The binder covers a surface of the target made mostly of β-strands, with a short, serine-rich loop beside them. The target is a carboxypeptidase regulatory-like domain-containing protein from an Acidobacteriota bacterium, and the binder is a nanobody.

Target sequence: MWNRRRLLACLLLGSSSLWAKKKKKKAAKDENLGLLTGTVFQSSGFSLPGAKVTATAEDDPKVKFETISDGRGEFSFRAPAGAEPGSARRYKVRAEAKGFQPGEKSADVYLAQRTNMNLLLSPEKAQ

Starting nanobody: QVQLQESGGGLVQAGDSLRLSCAASGRTISTFIMGWFRQAPGKEREFVAASYEGSNYADSVKGRFTISRNNAKNTVYLQMNSLKPEDTAVYYCVAIDLDETTTGSGPGRLDYWGQGTQVTVSS

Here is the predicted structure of the unmutated complex.
């Protein structure tokens, strides 16, 4: 005579909740991405728009991403992180612009985390 | 890891001059871009000036404001001349770290801010 509460609880706690958790876990693992962001600066202390920024994984040079710094000198990558939570994948980040020597720095990318860095470009020597 | 303390704010009249100071501690300022931002009531924080090997300024302050640094005192200055009522704001010193990286679930910033100093310019 009290089956209505039992039936409702079974339907609400059924496979749909378990399936949603399973799908979310698998999707997150398959994407395995972190966010790598920063700003390109020039030696005057001003940001540098239009710089070509390249992130290359140190463990696999075929894992490579490119972008252009925006009007505020900012760049971002969504890049493969370390395979497990709390592990990192290391990228060499290089910025290039006409009239400047390239700037380069390494950074670690973690799953679902933001890594922030700054790059400085110095004027090219006259030859 | 670097702390910034502004001083030199106050109440002045239009046309007056004022010099702000920003004392840095914890690290030397040599590896930082040092700058000034300001925020007027009800407005967004805006860029004023920055210095590293050279300097640069917002258009609204060019020719009136000068940023400088004294590495021996680990201090940055903002000389403000020909002040206008529109310059009324809280002025913040900022240090932008060129060497370090940060990682976290939040915005993750490489900028350090002082607590600010009030500048009020009456007409």

All structures and outcomes here are computed predictions, not measurements, and real binding may differ. Residues are numbered sequentially along each chain, without an antibody numbering scheme.

At the start, the binder's CDR2 lies against the target loop from S43 to F46, while CDR3 runs along the target strand from Q113 to N118. Mutations are always in the binder, and each mutant is made from and compared with the parent sequence, the best design so far.

## Mutant 1

Q: What does L110A do in CDR3?

A: It is predicted to be strongly deleterious. L110 rests against target N116 and M117, and with alanine the binder cannot be placed reliably. The methyl group is probably too short to fill the same space.

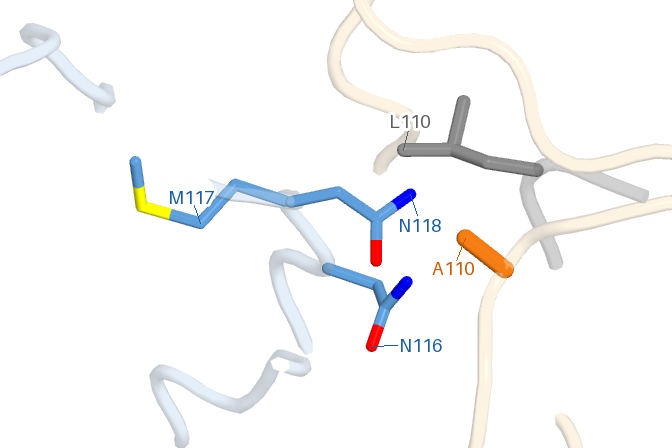
L110A near target N116, M117 and N118, with the old side chain gray, the new one orange and target residues blue. Here and below, any dashes link polar atoms that lie close in one sampled model; the discussion ignores those that don't recur across predictions.

## Mutant 2

Q: How do G54I and S55G in CDR2 fare with P107Y in CDR3?

A: Predicted affinity is lower. Y107 gains packing against target R114 and N116, but position 54 loses its backbone hydrogen bond with target S43. The binder shifts, its Y52 bonding to target S43 and its G108 losing a bond to target N116. Branched isoleucine may fit poorly at 54, though its effect is not isolated.

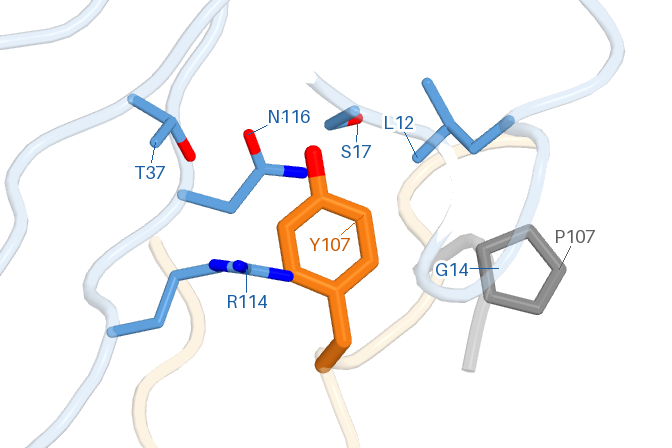
P107Y beside target R114 and N116.

## Mutant 3

Q: What follows from G108V in CDR3?

A: It is predicted to be neutral, and is not kept. Valine preserves the backbone hydrogen bond to target N116 and adds packing against target R114 and N116. There seems to be room for it, but the extra contact brings no evident gain.

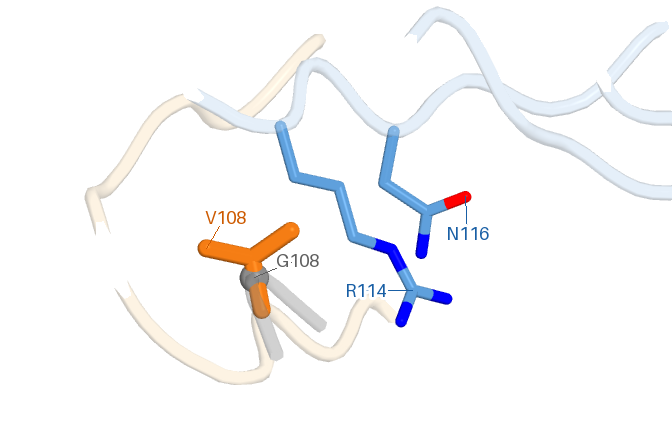
G108V with target R114 and N116.

## Mutant 4

Q: What happens when Y52T in CDR2 joins G104F and L110F in CDR3?

A: Predicted affinity is far lower, with no dependable model of the complex. In the parent sequence, Y52 lies against target S43 and L120, G104 pairs with the backbone of target R114, and L110 meets target N116 and M117. Removing one ring or crowding in the others could be responsible.

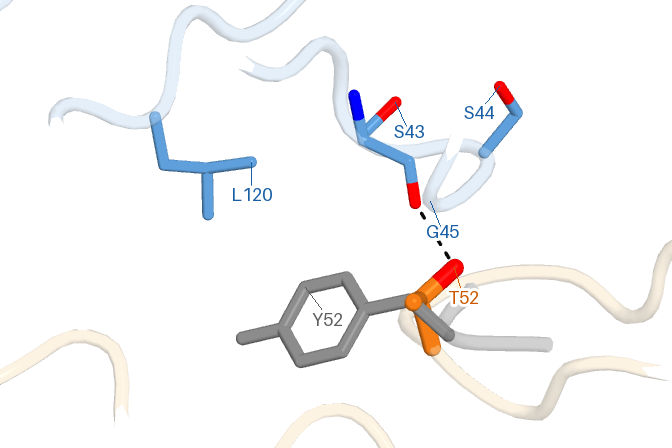
Y52T near target S43, S44, G45 and L120.

## Mutant 5

Q: What about S55A in CDR2 with I96M in CDR3?

A: The pair is expected to reduce affinity sharply, and no convincing binding mode emerges. S55 only grazes target S44, whereas I96 sits against target F41. Trading that branched side chain for flexible methionine is a plausible cause, but S55A may contribute.

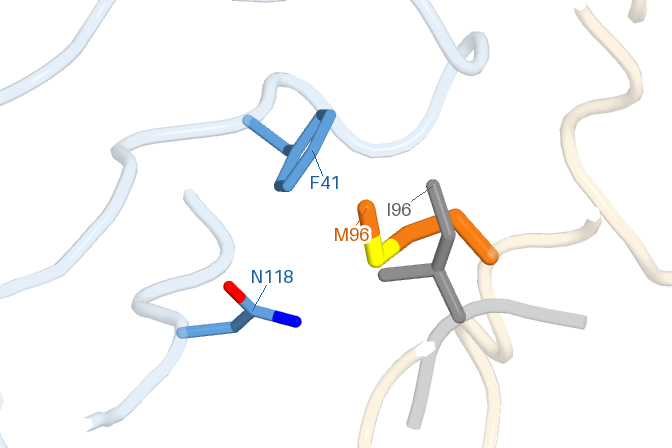
I96M beside target F41 and N118.

## Mutant 6

Q: What is the effect of G54N in CDR2 and T101S in CDR3?

A: They are predicted to be deleterious. S101 still contacts target M117, but N54 gives up the backbone bond with target S43 and the binder moves. This echoes mutant 2, suggesting that the bond matters.

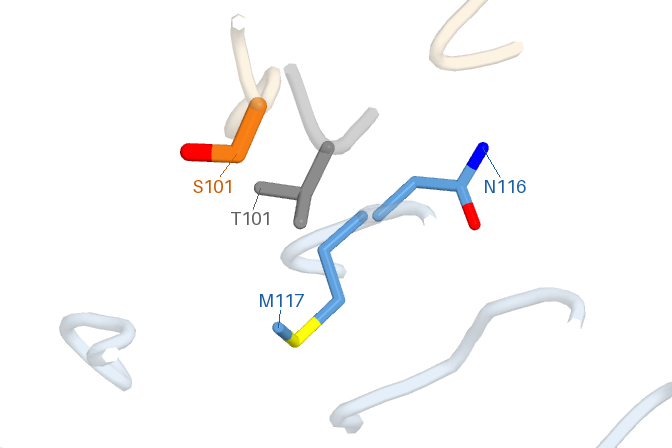
T101S with target N116 and M117.

## Mutant 7

Q: How do the neighboring CDR3 mutations G106D and P107G fare?

A: They are expected to enhance affinity, and both enter the parent sequence. The old residues only brush target R114. Now the backbone of D106 hydrogen-bonds to it, although binder G108 loses its bond to target N116. Removing proline may let the loop settle, and aspartate may suit the arginine's positive charge, but the effects cannot be separated.

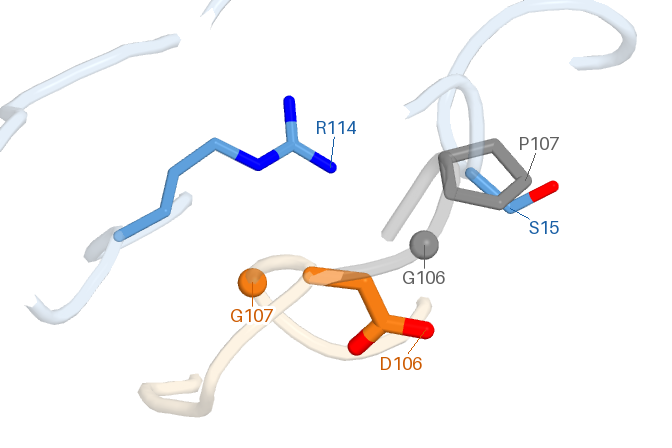
G106D and P107G near target R114.

## Mutant 8

Q: What does G104Y do in CDR3?

A: Predicted affinity is much lower. The backbone pairing with target R114 survives, and binder G108 regains its bond to target N116, but a bond from the G104 backbone to target Q113 disappears. That modest change hardly explains so large a drop, though the loop may need glycine's flexibility.

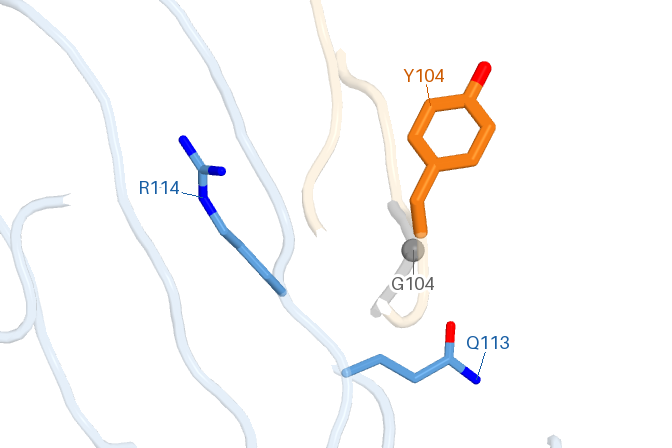
G104Y beside target Q113 and R114.

## Mutant 9

Q: What comes of S55G in CDR2 with L98F and G107W in CDR3?

A: The set is predicted to be highly deleterious, leaving the binder's position uncertain. In the parent sequence, L98 leans on target L120 and bonds through its backbone to target K105, while S55 and G107 make little contact. Either new ring might be too bulky.

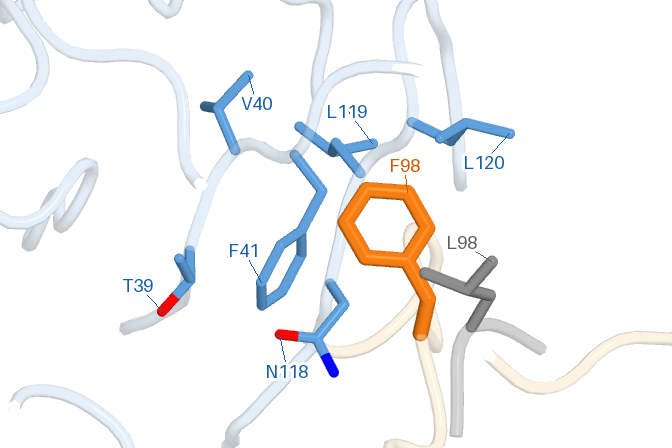
L98F among target F41, N118 and L120.

## Mutant 10

Q: How does the design respond to N56S in CDR2?

A: The mutation is predicted to be beneficial and is carried forward. Serine keeps the hydrogen bond that asparagine makes to the backbone of target S44, but gives up packing on target F46. Binder D99 also recovers a backbone bond to target K105. The shorter polar side chain may fit this loop more easily.

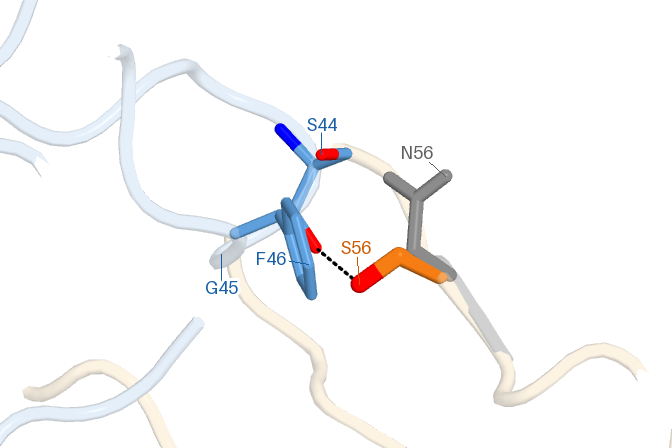
N56S with target S44, G45 and F46.

## Mutant 11

Q: What happens with Y52F and G54S in CDR2 plus T101I in CDR3?

A: Predicted affinity is higher, and all three join the parent sequence. Where threonine packs against target M117, isoleucine also reaches target K105 and A107, plausibly covering more nonpolar surface. F52 stays on target L120 but leaves target S43, while S54 retains the backbone bond to that serine. Binder S56 adds backbone pairing with target S44, and D99 loses its bond to target K105. No single mutation can be credited.

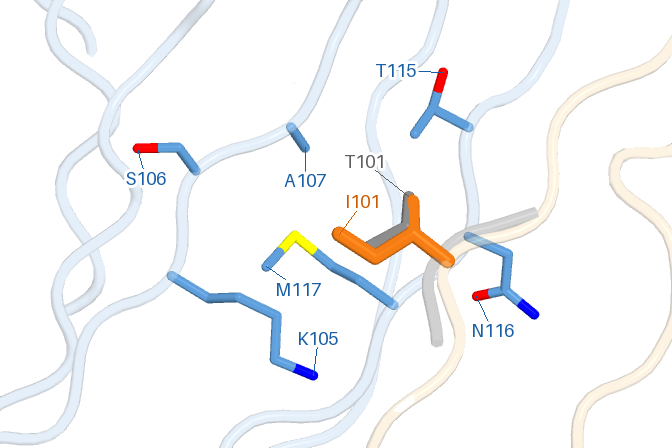
T101I among target K105, A107 and M117.

## Mutant 12

Q: What about F52W and S54A in CDR2 with L110I in CDR3?

A: They are expected to reduce affinity greatly. The mutated positions keep their contacts, and W52 also touches target S43. However, the binder shifts, costing E53 its packing on target S43 and S56 its backbone pairing with target S44. Altered side-chain shapes may push CDR2 out of alignment.

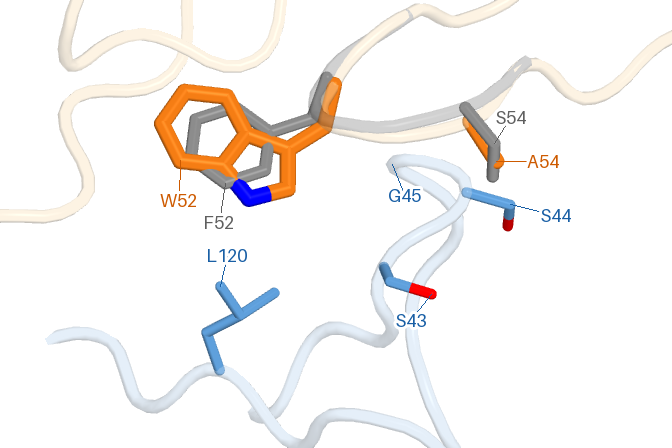
F52W and S54A near target S43, S44 and L120.

## Mutant 13

Q: How does E53K in CDR2 combine with G104S and G107P in CDR3?

A: The combination is predicted to be deleterious. K53 keeps glutamate's contacts with target S43, but S104 trades backbone pairing with target R114 for packing on target Q113, and P107 makes no lasting contact. Binder T103 loses its hydrogen bond to target T115, and S56 its backbone pairing with target S44. Replacing the glycines probably reshapes CDR3, and new contacts, including a bond from binder S105 to target Q113, do not compensate.

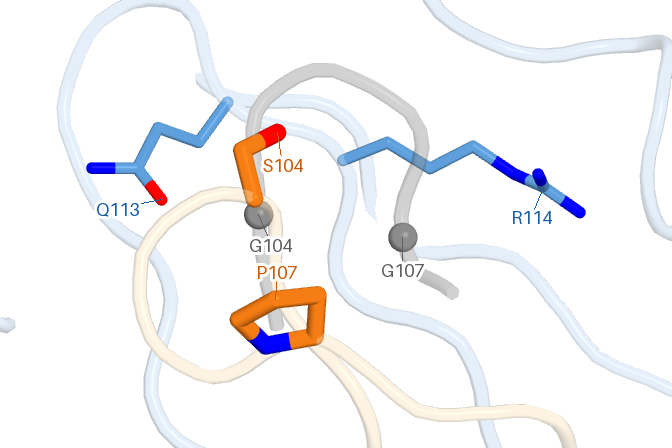
G104S and G107P with target Q113 and R114.

## Mutant 14

Q: What do F52R in CDR2 and T102S in CDR3 do?

A: Predicted affinity is far lower. The binder moves and both positions disengage, losing the packing on target L120 and the backbone pairing with target N116, respectively. Charged arginine is probably a poor partner for leucine, though T102S may share the blame.

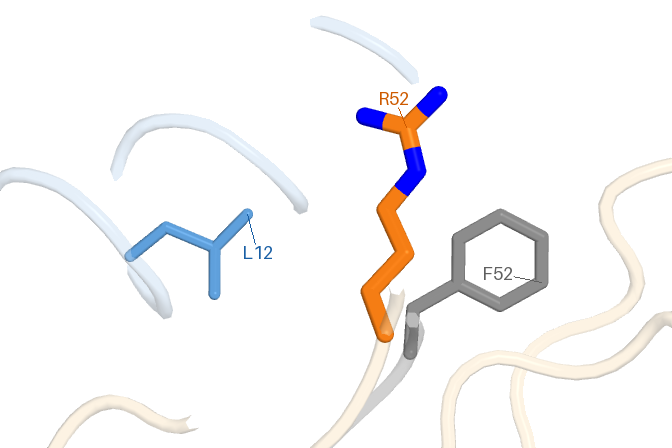
F52R with target L12.

## Mutant 15

Q: What follows from G107D and L110I, both in CDR3?

A: They are predicted to be strongly deleterious. D107 loses glycine's light contact with target R114 and N116. I110 only skims target N116 and N118, without leucine's packing on target M117, and binder S56 loses backbone pairing with target S44. Isoleucine does pack in mutant 12, so its shape alone may not explain the loss.

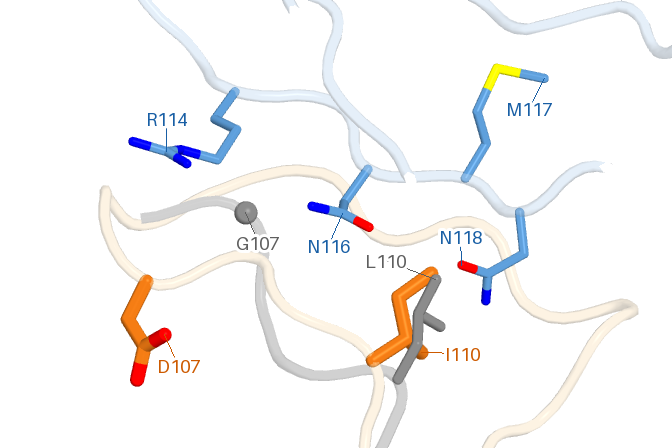
G107D and L110I near target R114, N116, M117 and N118.

## Mutant 16

Q: How does S55G in CDR2 fare with D99Y and E100V in CDR3?

A: The set is expected to reduce affinity markedly, and it yields no reliable complex. S55 lightly touches target S44, and both acidic residues graze target K105, so direct contacts explain little. Losing negative charge near that lysine may matter.

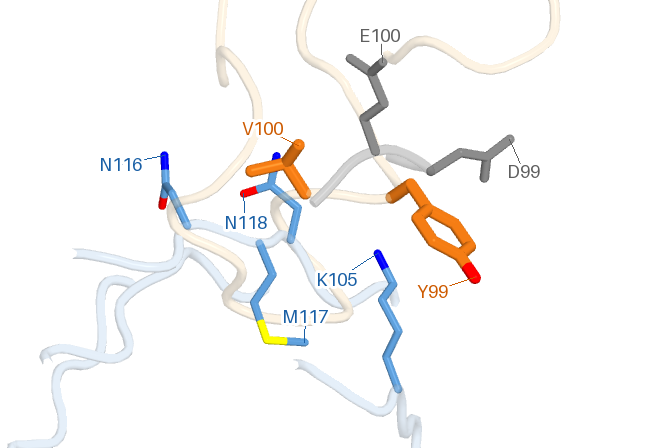
D99Y and E100V near target K105, N116 and M117.

## The final design

The best design is mutant 11, whose predicted affinity is far higher than that of the starting nanobody. It carries Y52F, G54S, N56S, T101I, G106D and P107G.

Final sequence: QVQLQESGGGLVQAGDSLRLSCAASGRTISTFIMGWFRQAPGKEREFVAASFESSSYADSVKGRFTISRNNAKNTVYLQMNSLKPEDTAVYYCVAIDLDEITTGSDGGRLDYWGQGTQVTVSS

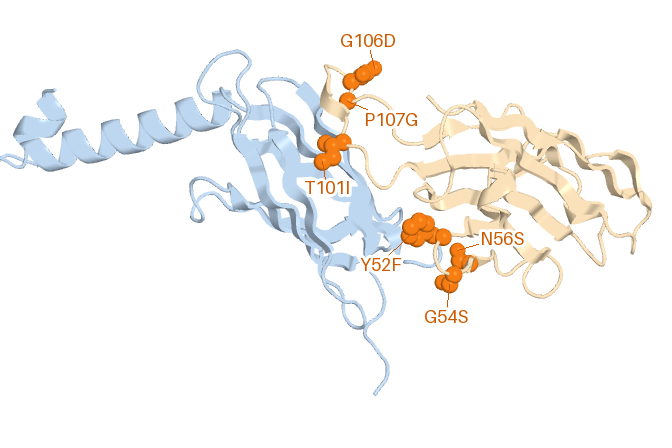
The whole final complex, with the target pale blue, the binder pale orange and the mutated side chains as orange spheres.

## What this target wants

The predictions favor backbone hydrogen bonds in both main regions of the site. Binder E53, S54 and S56 pair with target S43 and S44, while binder T102, G104 and D106 engage target N116 and R114. The favored pattern is small residues at binder 54 and 56, glycine at 104, and aspartate with glycine at 106 and 107.

Around these bonds, the models favor nonpolar packing: binder I33 and I96 on target F41, F52 and L98 on target L120, and I101 and L110 on target M117.

The clearest changes to avoid are alanine at binder 110 and tyrosine at 104, each predicted to be strongly deleterious alone. Other replacements at those positions, isoleucine or asparagine at 54, nonaromatic residues at 52, and removal of the acids at 99 and 100 also look unfavorable, though they appear only alongside other mutations.